The starting design is an 82-residue minibinder that lays a short strand and two helices against a YcxB family protein from Agrobacterium larrymoorei, or possibly one domain of it.

Target: MGSFFLRKLAIYNTKKNLRISPFHNANLAVTWNEDTLSILNDTGFQRYEWPKFRMWTQDDLIFTLFFGPHLFLPLPKRAFTERQQENLTAQLNRANIPLATLMPF

Starting design: MKQKIEVSPEEALNLILYVIKKGYEQELAKIEEEYEKTGDKKKYEKDLKKLDKKYEKILEKAVKEFLKNKGKLFFLPDELFN

Here is the predicted structure of the unmutated complex.
């Protein structure tokens, strides 16, 4: 039995280019240091202290930082150097943000 | 020491959808495991319908927030959980 949701998600994926075309040149910069993680683009700036994150997960493709069940920050591993991946994981551990294997949805 | 990465809006949306799909598949696996153990078809169908409704809401919210935030990668919490 095929899942109705997975079919709906696949249909959405085929149409998404039409929805994001106004934004295609608005790259996001994600920066971090020992105190904060910041998000910057042409229209805004957001800064988060590390204790604001409740948990994190990872797989082969991404890190995911969670503020809550529906509030997350996915980061693509392909955008990181290996040293940057090590730096991020060390920072998450230093801030005592728990690593999880399950999504908190 | 300051670190920096960059993410395109198309990649950002793909990442959001990928996370949602993983969450769905994780919960679906639990429902299927329970059905394999119990054989309770009525509970399986009920749980699956509930799961699909839950993830339709999650998907709608995620896409709405992504577009509202002008293609930013992140859902910004209006409130942090204590």
């Amino acid at each position: 039995m095929g899942s109705f949701f997975l079919r709906k998600l696949a249909i959405y994926n085929t149409k998404k280019n039409l929805r994001i075309s106004p934004f295609h040149n608005a790259n996001l910069a994600v920066t971090w240091n020992e105190d904060t993680l910041s998000i910057l683009n042409d229209t805004g700036f957001q800064r988060y202290e590390w204790p604001k994150f409740r948990m994190w997960t990872q797989d082969d493709l991404i890190f995911t930082l969670f503020f809550g069940p529906h509030l997350f920050l996915p980061l693509p591993k392909r955008a990181f150097t290996e040293r940057q991946q090590e730096n991020l994981t060390a920072q998450l551990n230093r801030a005592n943000i728990p690593l999880a294997t399950l999504m908190p949805f | 020491m300051k670190q920096k990465i960059e993410v395109s809006p198309e990649e950002a949306l793909n990442l959001i959808l990928y996370v949602i799909k993983k969450g769905y598949e994780q919960e679906l696996a639990k429902i299927e495991e329970e059905y394999e153990k119990t054989g309770d078809k009525k509970k399986y169908e009920k749980d699956l319908k509930k799961l699909d409704k839950k993830y339709e809401k999650i998907l709608e919210k995620a896409v709405k927030e992504f577009l509202k935030n002008k293609g930013k990668l992140f859902f910004l919490p209006d409130e942090l959980f204590n």

The binder's strand pairs with the target backbone at L28 and V30. Its first helix runs along a largely hydrophobic surface that includes target F5, L9, F72 and P74, while its second helix and tail add further contacts. All structures and changes in binding here come from computation, not measurement. Each candidate is made from the best design so far, called the reference, and compared with it. Edited positions are always the binder's.

The K2→I, K70→L candidate is predicted to bind about as strongly as the reference. Binder K2 rests on target T31 and K70 on target F23 and T43, whereas their replacements only graze the target. The pose shifts, and neither loop lysine appears essential.

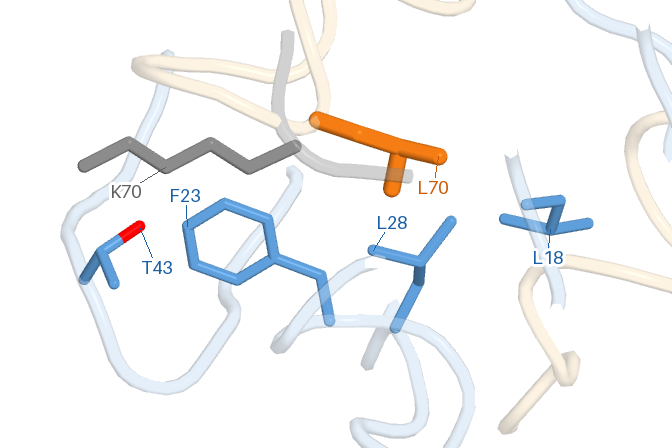
K70→L near target L18, F23, L28 and T43, with the old side chain gray, the new one orange and the target's residues blue. Only one of the repeated predictions is pictured each time, with dashes for its possible hydrogen bonds; a bond that most other predictions lack is treated as absent in the text.

Predicted affinity after E6→R and L13→F stands level with the reference. Strand position 6 skims target N27, L28 and A29 with either charge. In the first helix, phenylalanine gives up the leucine's contacts with target K16 and I20 at no evident net cost.

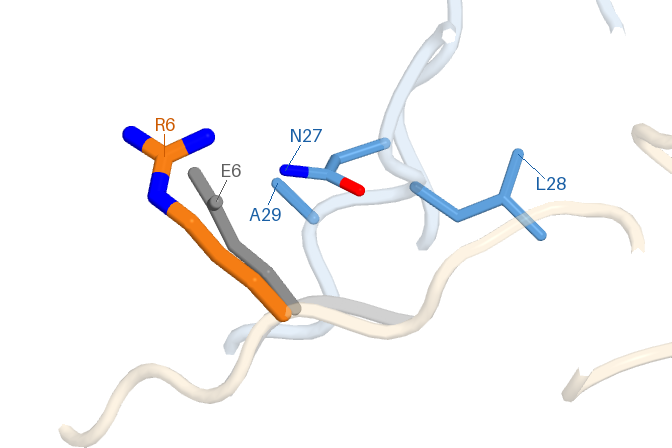
E6→R beside target N27, L28 and A29.

The binder is changed by E10→Q and K70→R, with no net effect on modelled binding. Glutamine touches target I20 just as glutamate does. Arginine trades contact with target F23 and T43 for a salt bridge to target D42, which may be too exposed to water to add much.

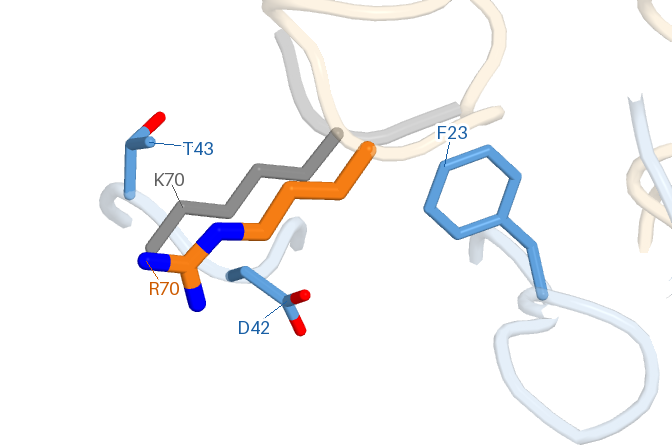
K70→R with target F23, D42 and T43.

Consider P9→K, L15→M and I58→Q. Computed affinity is neither raised nor lowered. At the start of the first helix, lysine keeps target F23, forms a backbone hydrogen bond with target A26 and pairs with target D42. Methionine retains target P74 and P76 and extends to I62. Position 58 makes no lasting contact either way.

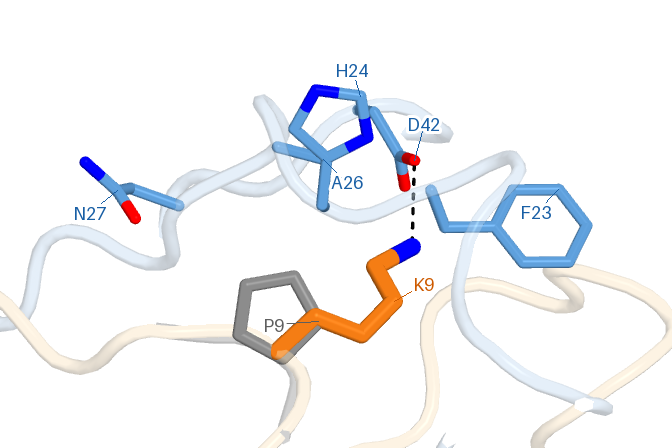
P9→K among target F23, H24, A26, N27 and D42.

In this binder, L15→F with G23→R reduces predicted binding. Phenylalanine reaches the same target residues as the methionine did, arginine leans on target F105, and binder L73 loses target L28. A rigid ring may fit position 15 less well than a flexible chain, though the arginine could equally be responsible.

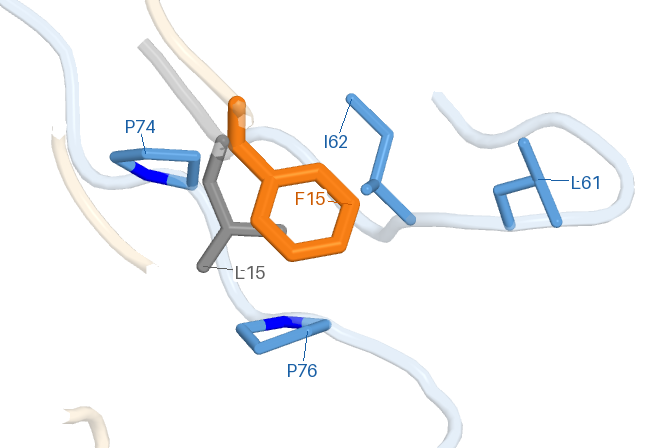
L15→F with target L61, I62, P74 and P76.

With L13→H, L17→I and Y55→I, predicted affinity stays about level with the reference. Histidine moves to target N13 and hydrogen-bonds to target T14. The isoleucines fall short of what their predecessors touch: target L9 and Y12 for position 17, and target F5 for position 55. The new polar contact may offset those losses.

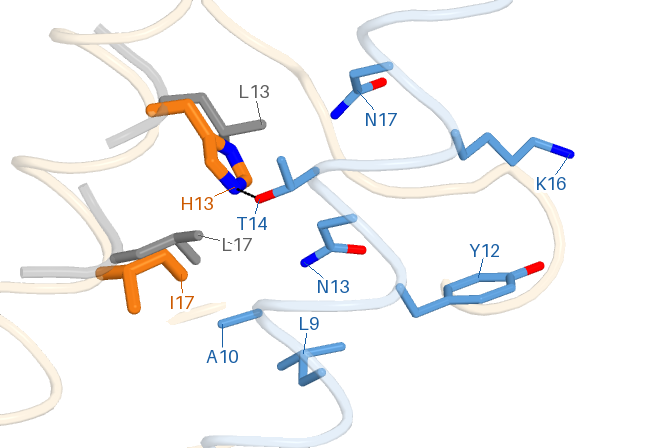
L13→H and L17→I near target L9, Y12, N13, T14 and K16.

The E6→Q, E11→K, E79→F candidate is expected to bind less strongly. Position 6 still only brushes the target, and tail position 79 has no stable contact. Binder E11 lies against target P76, but lysine there puts a positive charge close to target R78. That repulsion is the likeliest cause, although it is not tested alone.

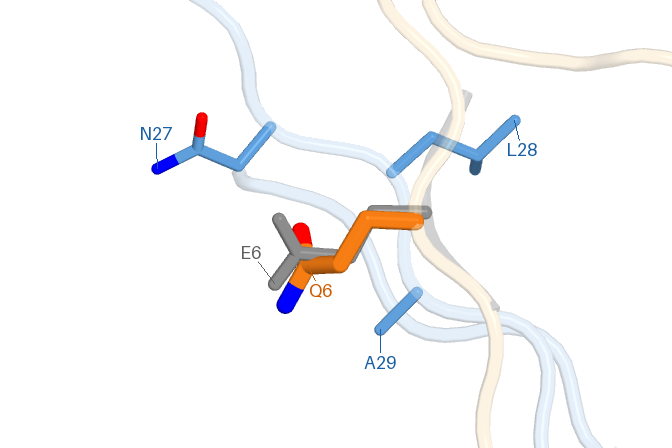
E6→Q alongside target N27, L28 and A29.

Modelled affinity after L17→N, L73→I and L76→Y stands below that of the reference. Asparagine leaves target L9 and Y12 for I11, isoleucine leaves target L28 and L73 for P74, and tyrosine settles on target L71. Since isoleucine at 17 loses the same contacts in a neutral candidate, the cost may lie in asparagine's polarity or in the tail edits.

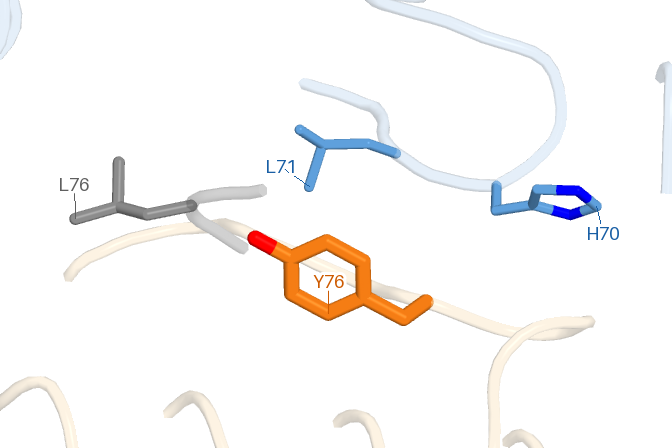
L76→Y by target H70 and L71, with the old binder laid onto the new pose.

The edits Y18→R and E60→L bring no net change in predicted binding. Arginine replaces the tyrosine's hydrogen bond to target D59 with salt bridges to D59 and D60, and still lies along target L61 and I62. It suits this acidic patch without any evident advantage. Position 60, in the second helix, stays clear of the target.

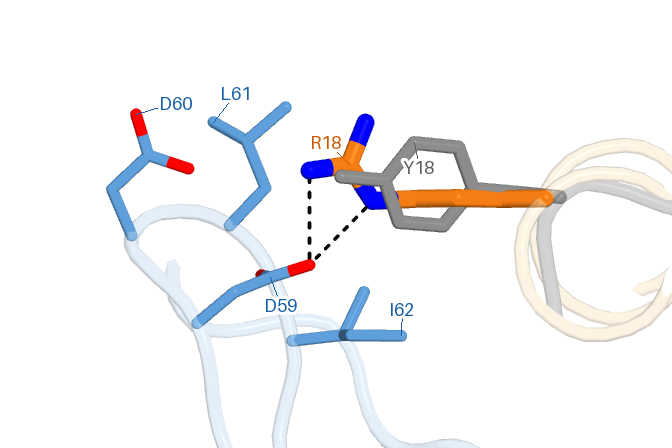
Y18→R with target D59, D60, L61 and I62.

Take Y55→F and F74→N. Computed affinity is raised, and this candidate becomes the reference. In the second helix, phenylalanine keeps target F5 and adds target F105, plausibly because a ring without a hydroxyl suits these aromatic neighbors. In the tail, a phenylalanine that hardly meets the target gives way to an asparagine hydrogen-bonded to target Q46. Either edit could supply the gain.

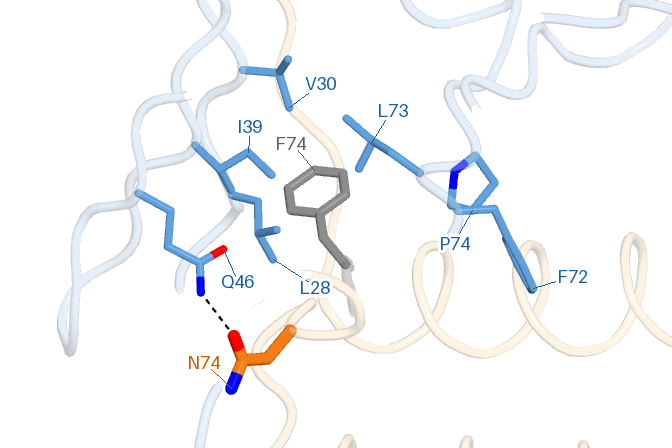
F74→N near target Q46, F72, L73 and P74.

Together, Q3→N, I20→L and A62→H boost predicted binding, and all three pass into the reference. Asparagine keeps the backbone pairing with target W32 and adds a hydrogen bond to that residue's backbone. Leucine turns from target F5 toward F72 and F105. Histidine reaches target F72 from the second helix, where alanine has no lasting contact. Fuller coverage of these rings may help, but the edits share the credit.

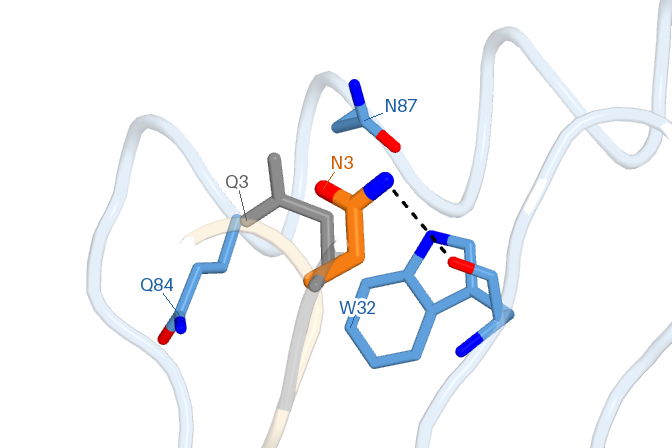
Q3→N with target W32, Q84 and N87.

After K61→R and P77→A, expected affinity stays level with the reference. Arginine lies on target L71 as lysine does, while alanine loses the proline's contact with that same residue. This tail contact seems dispensable.

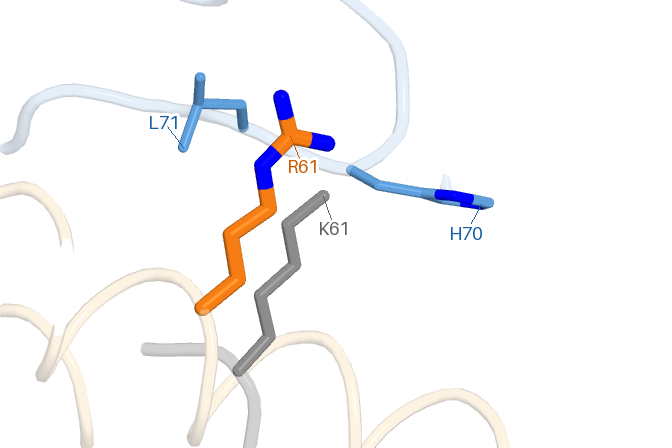
K61→R next to target H70 and L71.

The E10→P, K21→P, L80→F candidate is predicted to bind far less strongly. In the reference, these positions touch target I20, L9 and L71 respectively. The candidate cannot be placed reliably, so its contacts are unknown. Proline lacks a backbone NH and may disrupt the first helix, particularly at 21, well inside it, but the tail edit may also contribute.

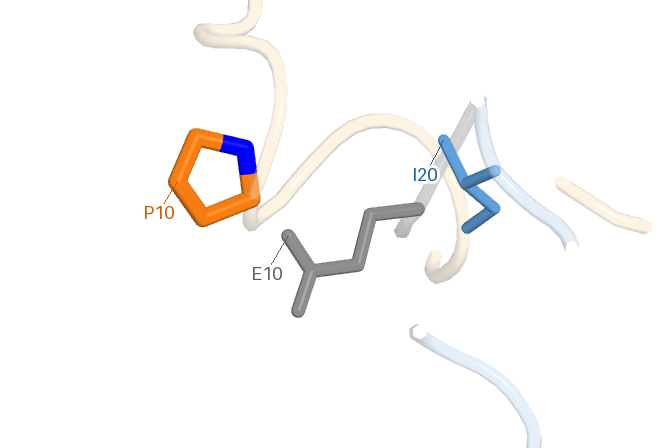
E10→P near target I20, with the variant laid onto the earlier design's pose.

Computed affinity after E27→Q and D52→E stands below that of the reference. Glutamine, in the first helix, swaps packing against target F105 for a hydrogen bond to its backbone. The longer glutamate, in the second, keeps target F5, bonds to its backbone and adds target F4. These contacts do not explain the decline.

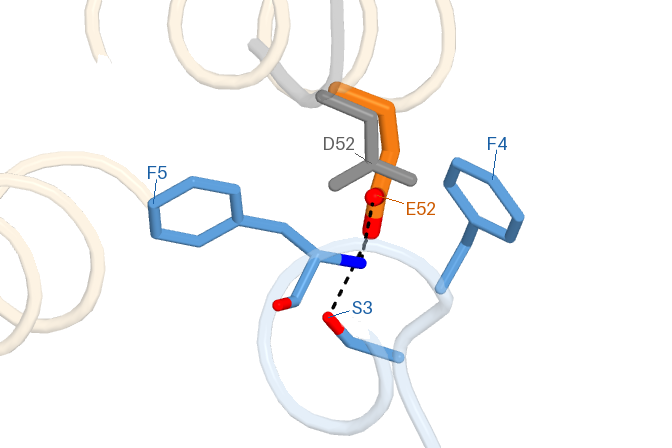
D52→E with target S3, F4 and F5.

The binder takes E6→S, Y18→I and D78→S, with no net effect on predicted binding. Serine at 6 preserves a hydrogen bond to target N27, and serine at 78 drops a faint contact with target Q46. Isoleucine loses target D59 and L61 but keeps I62, which binder L15 and V19 now also touch. The hydrogen bond to target D59 therefore looks replaceable.

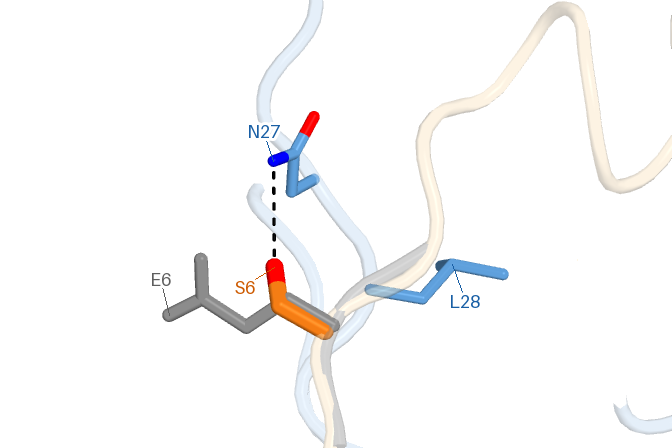
E6→S beside target N27 and L28.

Consider K22→E and E56→Q. Modelled affinity is raised, and the candidate becomes the reference. Position 22 loses its salt bridge to target D59 and most of its contact with target M103. Position 56 exchanges a salt bridge to target K8 for a hydrogen bond. The pose shifts, bringing binder L20 onto target F5 and binder P9 onto target F23. The gain may come from this reseating, since the lost charge pairs do not account for it.

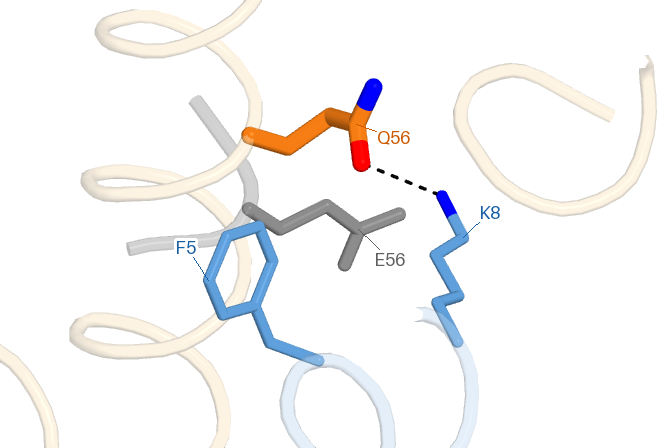
E56→Q with target F5 and K8.

In this binder, I16→A, L20→F and L80→F sharply reduce predicted binding. Alanine leaves target P74 for F72, and phenylalanine at 20 keeps target F72 and F105 but loses F5. Binder L80, by now lying against target K8, L9 and Y12, is replaced by a ring that sits on target L71 instead, and the pose shifts. L80→F features in both large declines, which makes it suspect, but it never appears alone.

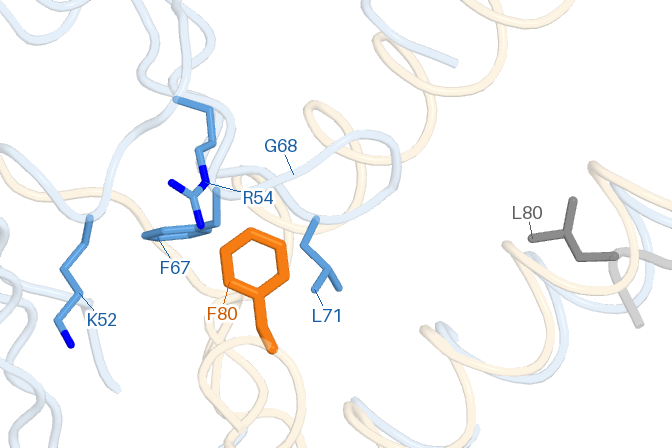
L80→F near target K52, R54, F67, G68 and L71, with the old binder laid onto the new pose.

The best design overall carries Q3→N, I20→L, K22→E, Y55→F, E56→Q, A62→H and F74→N. It is predicted to bind far more strongly than the starting design, and its interface is modelled with confidence.

Final design: MKNKIEVSPEEALNLILYVLKEGYEQELAKIEEEYEKTGDKKKYEKDLKKLDKKFQKILEKHVKEFLKNKGKLNFLPDELFN

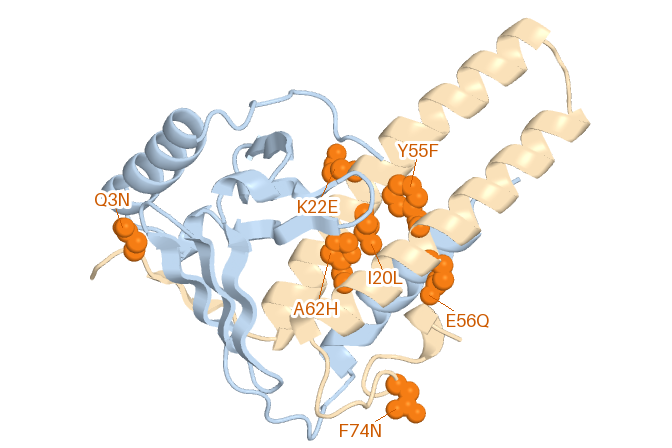
The whole final complex, with the target pale blue, the binder pale orange and side chains that differ from the start as orange spheres.

Against this target, the predictions favor backbone pairing from binder N3, I5 and V7 to target W32, V30 and L28, together with close coverage of the target's F5, F72 and F105 rings. That coverage comes from leucine at binder position 20, phenylalanine at 55 and histidine at 62. Medium-sized nonpolar side chains suit binder positions 15 and 16 by target P74, and 17 and 80 by target L9 and Y12. Among polar positions, the predictions favor glutamate at 11 facing target R78, glutamine at 56 facing target K8 and asparagine at 74, although the last one's bond to target Q46 does not persist in the final model.

Binder positions 6, 13, 18 and 70 tolerate varied side chains, and added salt bridges bring no predicted gain. Because the edits come in groups, the cautions are provisional: the predictions disfavor proline within the first helix, a positive charge near target R78, alanine at binder position 16, asparagine at 17, and phenylalanine in place of binder L15, L20 or L80.